Q: What are the two sequences?

A: The target is a putative Fis-like DNA-binding protein from Gammaproteobacteria: MGAPTPTDIAEPFSLRQAVERSMAVYLSDIDEEDENLVANLYDLVMSEIEPPLIQAVLDHNAGNQSRTSTMLGLNRGTLRKKIRQYGLRV

The starting binder is a nanobody, numbered sequentially rather than by an antibody scheme: QVQLVESGGGLVQAGGSLRLSCAASGITSPILYMAWYRQDPGKQRALVARIFAFGGTDYDDSVKGRFTISRDNAKNTVHLQMNSLKPEDTAVYYCNAVAAGDFAEYWGQGTQVTVSS

The two are predicted to dock like this:
């Protein structure tokens, strides 16, 4: 990973595009008869998104969990559980 | 029953390489992420590297550029390629997996990595 220049090294893309690209690849590779993978796909995708989301808002708030929970729309108990589950830095 | 079995640990001289492997068996649902943790005597386990089902990775700053985590979702296996090893990398390394559904956590028994100077 080299140092960035005043201009972006790579073109930005939206969160929507990232999900679309990732899902296209994933679905093309799965065994169509693997019902367990299909049944849990929502959790699988959300587990990829939640760590960077929560970490970014934690960092923005300097680790203040009350402010973080408010910004994310999660109650404090739920936030603490996710921090623990994902091993996030506080 | 889910079991995680680590392999690939051992003794290596500084500057050398090791490849840790971990195979999960007994899986009844997709694995959300797999990870390697290390534990130093008298300390809590610390994340070394983690990889999610869609390829996202997290690395501890001390191993960036030297360690590479990779995952084979179809086989529920994870690997940690450890290059340019230092004596400070000496620790017990544990494989960790978190399954979809109930967010159940599974841990391996640990494998010793010893880096001599």
């Amino acid at each position: 990973m080299g140092a960035p220049t005043p201009t972006d090294i790579a073109e930005p893309f939206s969160l929507r595009q990232a999900v679309e690209r990732s899902m296209a690849v994933y679905l093309s590779d799965i065994d169509e008869e693997d019902e367990n993978l299909v049944a849990n796909l929502y959790d699988l995708v959300m587990s990829e998104i939640e760590p960077p989301l929560i970490q970014a808002v934690l960092d923005h708030n300097a680790g203040n969990q009350s402010r973080t929970s408010t910004m994310l729309g999660l109650n404090r108990g739920t936030l603490r559980k996710k921090i623990r589950q994902y091993g996030l830095r506080v | 029953q889910v079991q995680l079995v680590e392999s690939g640990g051992g003794l290596v001289q500084a500057g050398g390489s090791l490849r840790l492997s971990c195979a999960a068996s007994g899986i009844t649902s997709p694995i959300l992420y797999m990870a390697w943790y290390r534990q130093d005597p008298g300390k809590q386990r610390a994340l070394v590297a983690r990889i999610f089902a869609f390829g996202g990775t997290d690395y501890d700053d001390s191993v960036k550029g030297r360690f590479t985590i990779s995952r084979d979702n179809a086989k529920n296996t994870v690997h940690l390629q450890m290059n340019s090893l230092k004596p400070e990398d000496t620790a017990v390394y544990y494989c960790n997996a978190v399954a979809a559904g109930d967010f159940a956590e599974y841990w391996g028994q640990g494998t010793q990595v010893t880096v001599s100077s």

Q: Where does it sit?

A: On a mostly helical surface that includes the target's hydrophobic L37 and L44, acidic D43 and E48, and, further along the chain, Q85 and Y86. All structures and binding outcomes here are computed, and none has been measured.

Q: Trial 1 is Y33V in the binder's CDR1, where tyrosine hydrogen-bonds to the backbone of target Q85. Should we expect an improvement?

A: No, expect a steep decline. No reliable pose emerges, perhaps because valine is too short to fill the ring's space. The starting design remains the reference, the best so far.

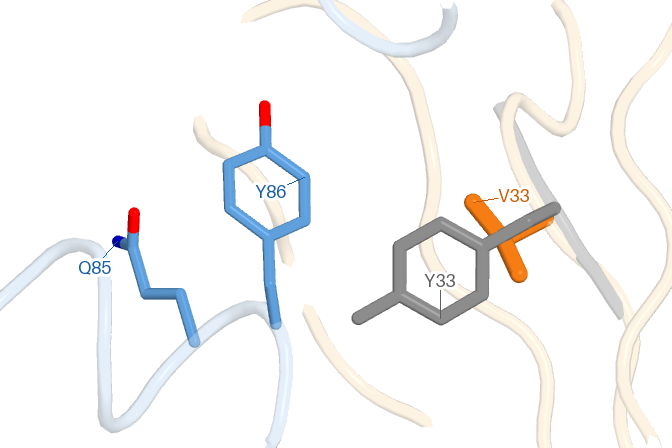
Y33V laid onto the earlier pose near target Q85 and Y86, with the old side chain gray, the new one orange and target residues blue. Each close-up shows one of several predicted models, with close polar atoms joined by dashes; only those that persist from model to model count as bonds in the text.

Q: Trial 2 is F103H in CDR3, where phenylalanine rests against target Q85 and Y86. Which way would binding move?

A: Upward, most likely. Histidine packs against and hydrogen-bonds to target D43, as a polar ring can, and the binder's G101 backbone also bonds to D43. Satisfying that carboxylate probably explains the gain. This variant becomes the reference.

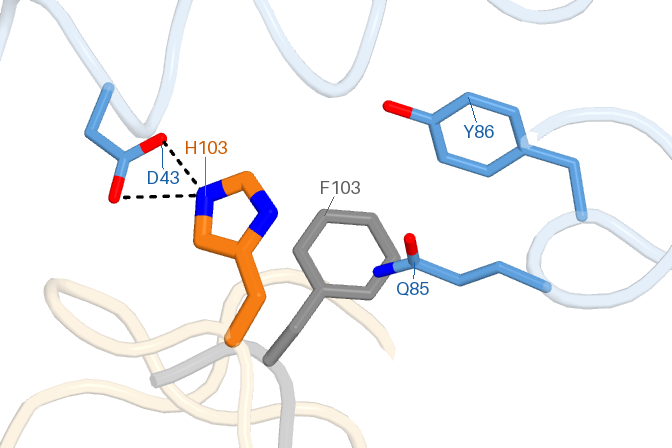
F103H with target D43, Q85 and Y86.

Q: Trial 3 is F52Y in CDR2, whose ring lies against target S47, E48 and P51. Does it raise, lower or preserve predicted binding?

A: It preserves it. Tyrosine keeps E48 and P51 but loses S47, and its hydroxyl finds no bonding partner on the target. F52 stays.

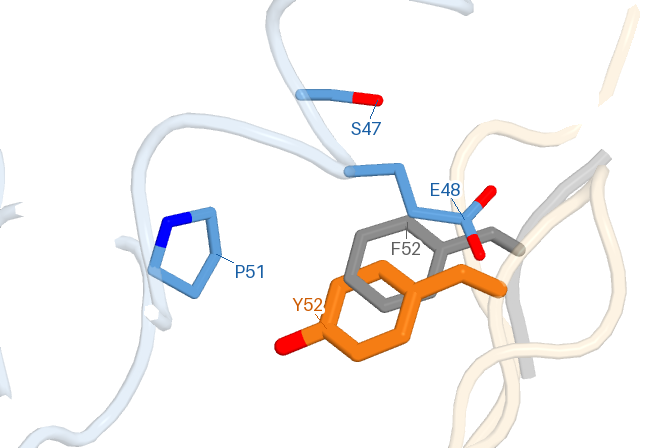
F52Y with target S47, E48 and P51.

Q: Trial 4 is A100N in CDR3, where alanine touches target N40. Does modelled binding improve or worsen?

A: It worsens sharply. Asparagine hydrogen-bonds to target N40 and D43, but the binder's G101 and H103 both lose their bonds to D43. The larger residue seems to displace a better arrangement, so A100 stays.

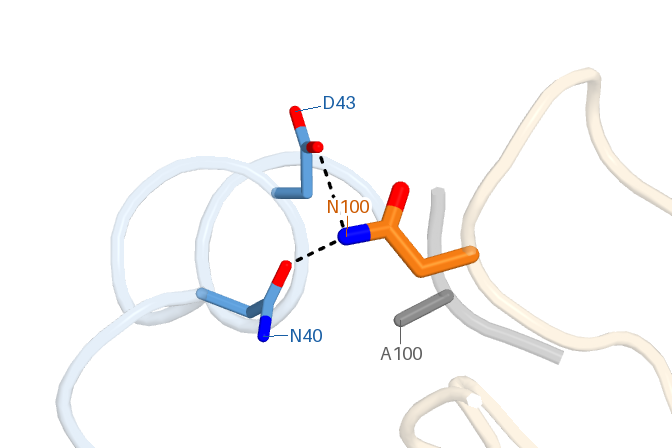
A100N with target N40 and D43.

Q: Trial 5 pairs L32F in CDR1 with G101T in CDR3. Leucine contacts target D43, L44 and S47, and glycine's backbone bonds to D43. Is the predicted effect enhancing, neutral or detrimental?

A: Strongly detrimental, with no dependable pose. Both mutations add bulk near D43, so crowding is plausible, though neither can be singled out. Both are dropped.

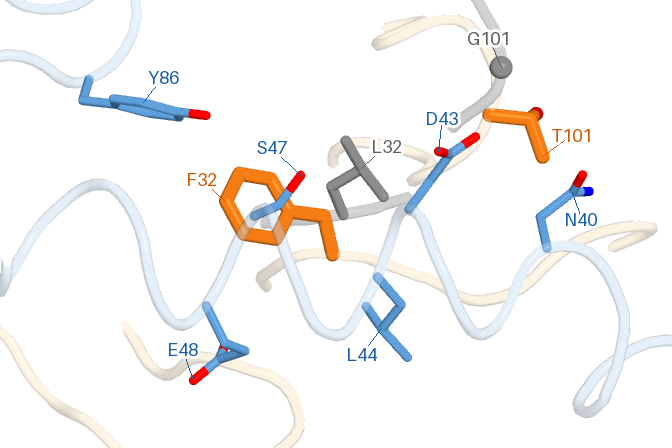
L32F and G101T with target residues including D43, L44 and S47.

Q: Trial 6 is G101D alone, at that same backbone bond to target D43. Suppose I claim it binds better than the reference. Do you agree?

A: I disagree; it is predicted to be about equal. Aspartate makes no stable target contact, and binder H103 no longer packs against D43. Those losses apparently cost little, but glycine stays.

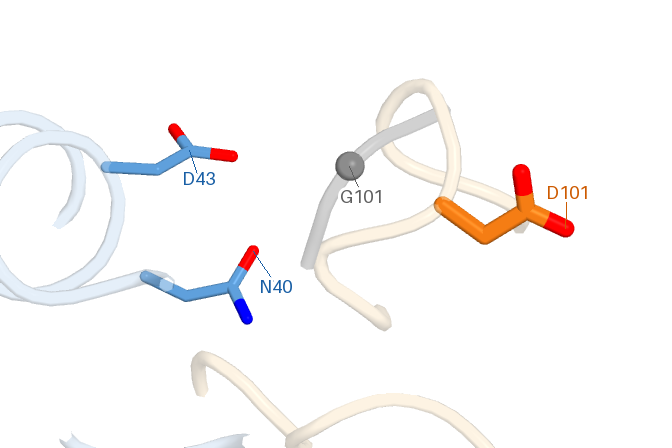
G101D with target N40 and D43.

Q: Trial 7 is A100H, replacing the alanine against target N40. Should we expect the binder to improve?

A: No, expect a large decline, with no trustworthy pose. Together with the asparagine result, this suggests there is little room here. The reference is unchanged.

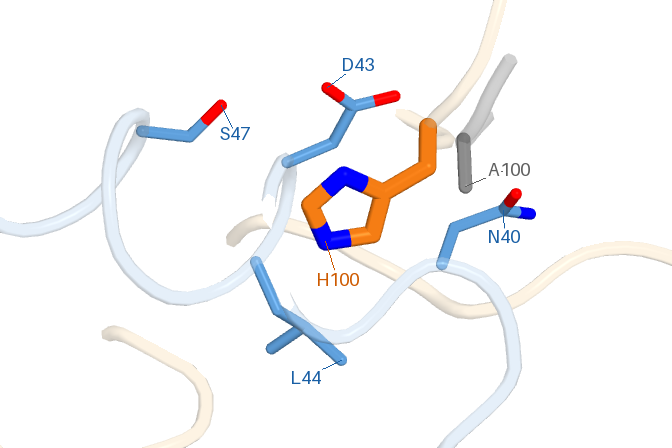
A100H with target N40, D43, L44 and S47.

Q: Trial 8 is H103K. Histidine packs against target D43 and hydrogen-bonds to it. Where would binding go?

A: Downward, most likely. Lysine forms a salt bridge with D43 but loses the packing. A compact polar ring may suit this spot better than a flexible charged chain. H103 stays.

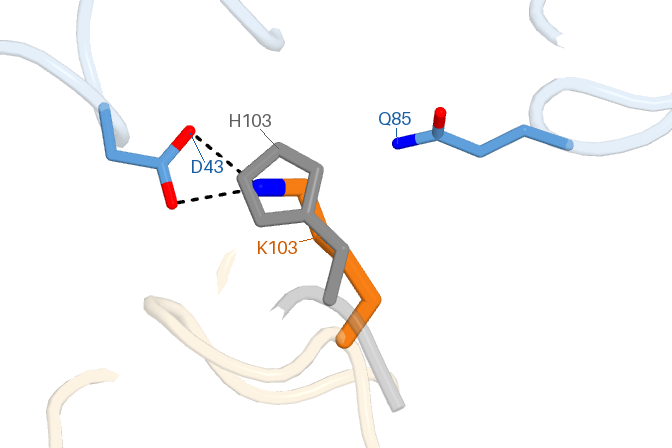
H103K with target D43 and Q85.

Q: Trial 9 combines G56Y in CDR2 with E105W in CDR3. Glycine now only grazes target E48, while glutamate forms a salt bridge with target R84. Is computed binding raised, lowered or preserved?

A: Lowered, by a lot. Y56 bonds to E48 through its backbone, but W105 merely brushes Q85 and the salt bridge is gone. Contacts shift elsewhere too, with binder T28 and P30 leaving target N36. The lost charge pair may matter, but the effects cannot be separated. Neither mutation is kept.

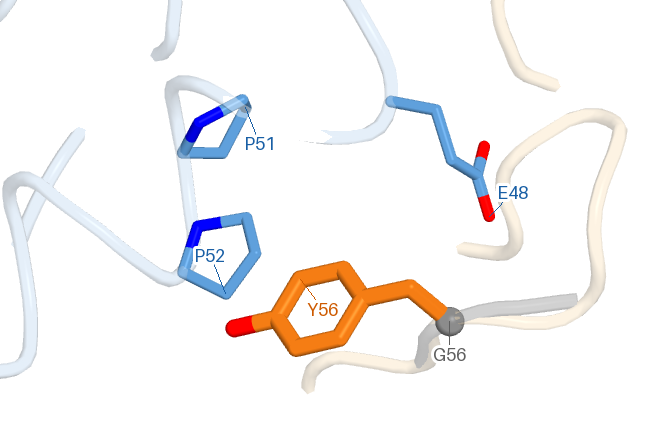
G56Y near target E48, P51 and P52, with the old binder laid onto the new pose.

Q: Trial 10 pairs P30L in CDR1 with G101L. Proline sits against target N36, L37, N40 and L44, and glycine's backbone bonds to D43. Is that predicted to help or hurt?

A: It hurts badly, leaving no reliable pose. Losing proline's rigidity could loosen CDR1, or leucine could crowd CDR3. The trial cannot tell these apart, and both are discarded.

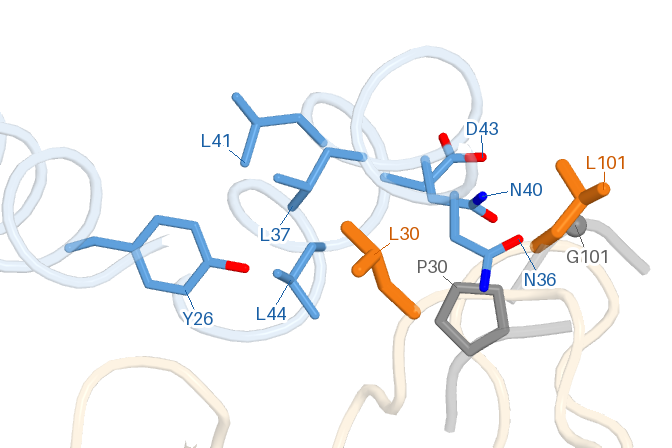
P30L and G101L with target residues including N36, L37, N40, D43 and L44.

Q: Trial 11 is D58N in CDR2, where aspartate hardly reaches target P51. How would you classify its effect on modelled affinity?

A: Highly detrimental. Asparagine just grazes target Y86, and binder R50 gains packing against Y86. These contacts do not explain the drop. D58 stays.

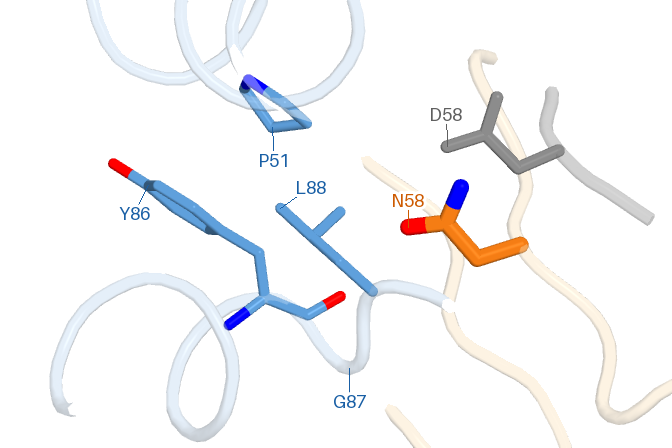
D58N with target P51, Y86, G87 and L88.

Q: Trial 12 is D58S, at the same faint contact with target P51. Would you agree that it beats the reference?

A: No, it is predicted to bind worse. Serine skims target Y86 and G87, while binder R50 and F52 gain contacts around Q85 and Y86. Both replacements remove a negative charge and draw R50 against Y86, so aspartate may help position its neighbours. It is retained.

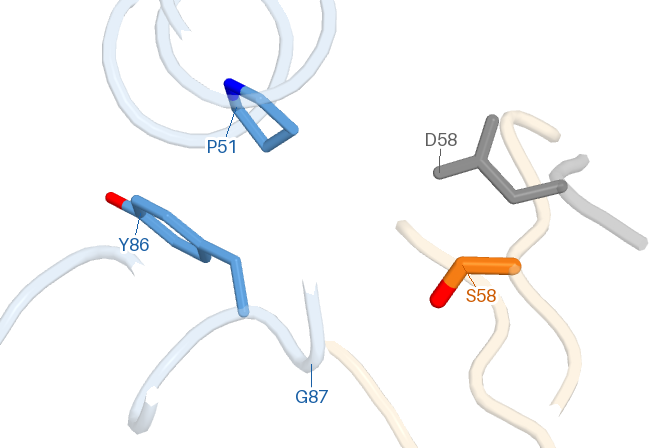
D58S with target P51, Y86 and G87.

Q: Trial 13 is Y33F. In the reference, tyrosine bonds to the backbone of target Q85 and rests on Y86. Should we expect a gain?

A: Yes, improvement is expected. Phenylalanine gives up the bond but keeps the Y86 packing. Binder Y37, in the framework, now bonds to the backbone of target G87, while binder V98 and E105 gain contacts with Q85. Given valine's result, the ring seems to be what counts, and removing the hydroxyl may let the neighbours settle closer. This is the new reference.

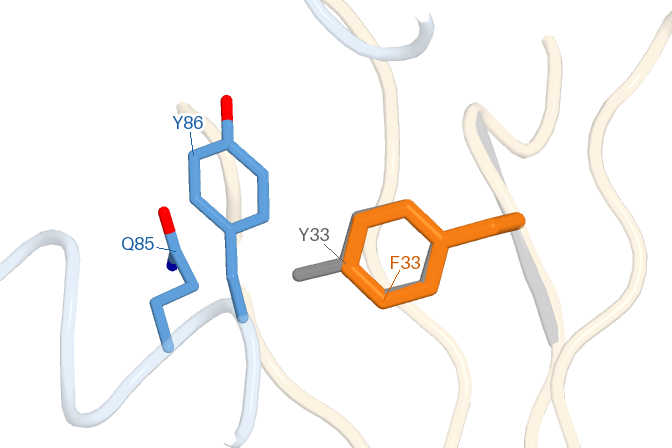
Y33F with target Q85 and Y86.

Q: Trial 14 is F52W, replacing the ring against target S47, E48 and P51. In which direction would binding shift?

A: Downward, most likely. Tryptophan keeps P51 and reaches Y86 but leaves S47 and E48. Despite some new packing elsewhere, binder Y37 loses target G87 and binder L32 loses D43. The larger ring probably nudges the interface out of place. F52 stays.

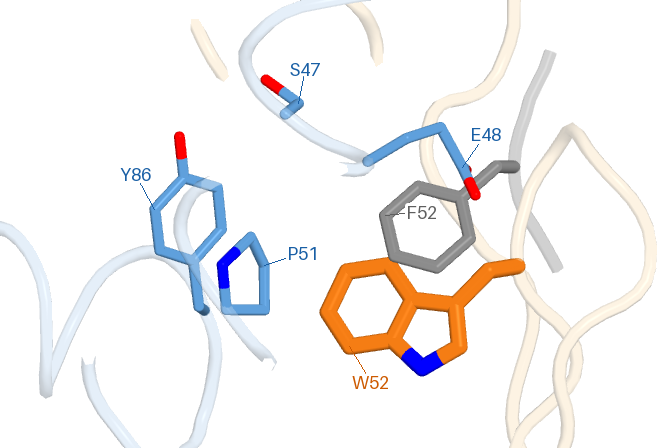
F52W with target S47, E48, P51 and Y86.

Q: Trial 15 revisits F52Y, now alongside F33. Phenylalanine 52 still touches target S47, E48 and P51. Does predicted binding rise, fall or hold?

A: It holds. Tyrosine again contacts only E48 and P51. The hydroxyl appears tolerated but unhelpful, so the reference stands.

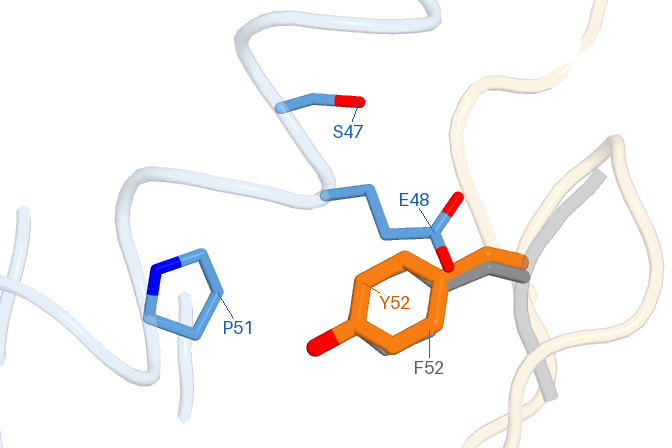
F52Y with target S47, E48 and P51.

Q: Trial 16 joins F52W with G101S, changing the ring on target S47, E48 and P51 and the glycine bonded to D43. Does computed binding get better or worse?

A: Much worse, and no convincing pose is found. Tryptophan alone was less damaging, so serine probably adds to the harm in this combination. Neither is carried forward.

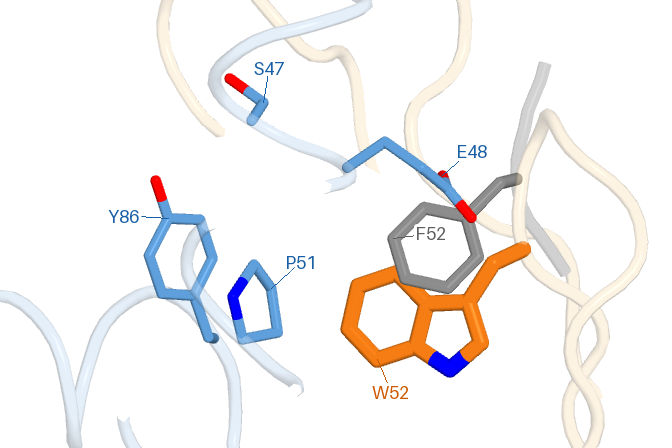
F52W with target S47, E48, P51 and Y86.

Q: Trial 17 pairs A53Q and G56S in CDR2. Alanine only brushes target L44, and glycine does the same to E48. Enhancing, neutral or detrimental?

A: Enhancing, by prediction. Glutamine extends to pack against target L37 and L44, and serine hydrogen-bonds to E48. Both plausibly turn a near miss into a useful contact, though neither has been tried alone. Both are kept.

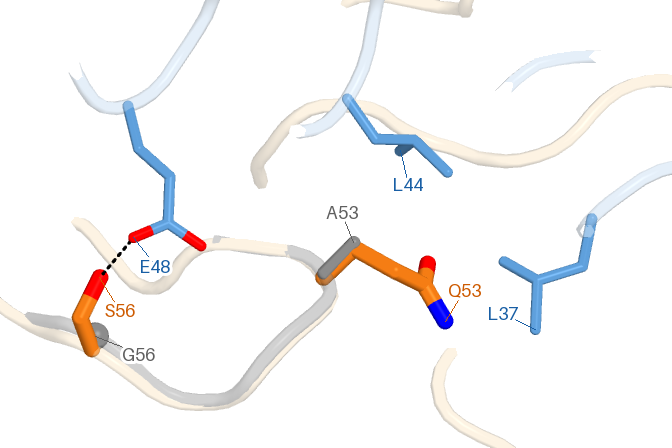
A53Q and G56S with target L37, L44 and E48.

Q: Which design is best overall?

A: That last variant, which carries Y33F, A53Q, G56S and F103H. It has a confidently modelled interface and is predicted to bind far better than the starting design.

Its sequence is: QVQLVESGGGLVQAGGSLRLSCAASGITSPILFMAWYRQDPGKQRALVARIFQFGSTDYDDSVKGRFTISRDNAKNTVHLQMNSLKPEDTAVYYCNAVAAGDHAEYWGQGTQVTVSS

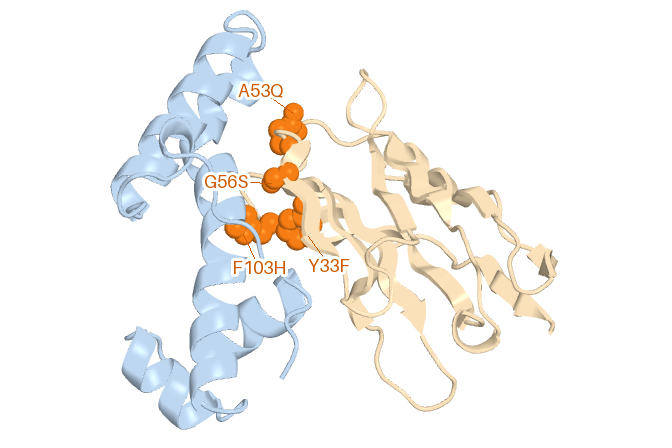
The final complex, with the target pale blue, the binder pale orange and the side chains that differ from the start as orange spheres.

Q: What does this target want from a binder?

A: The predictions favor close packing on its hydrophobic patch, with polar partners for the nearby acids. Binder P30, L32, Q53 and F54 share the surface around target L37 and L44, although F54 is never varied. Position 33 does best with phenylalanine against target Y86, and position 52 takes phenylalanine or tyrosine against target E48 and P51.

For target D43, they favor histidine at binder position 103 over phenylalanine or lysine, with a small alanine at 100. Glycine at 101 adds a backbone bond, though aspartate is tolerated there. Target E48 pairs with binder S56, and target R84 with binder E105, on evidence from paired mutations only. Binder D58 is worth keeping despite its minimal contact.

They disfavor valine at binder position 33, tryptophan at 52, larger residues at 100 and removing the charge at 58. A new hydrogen bond or salt bridge is no guarantee of better predicted binding when it costs contacts that already fit.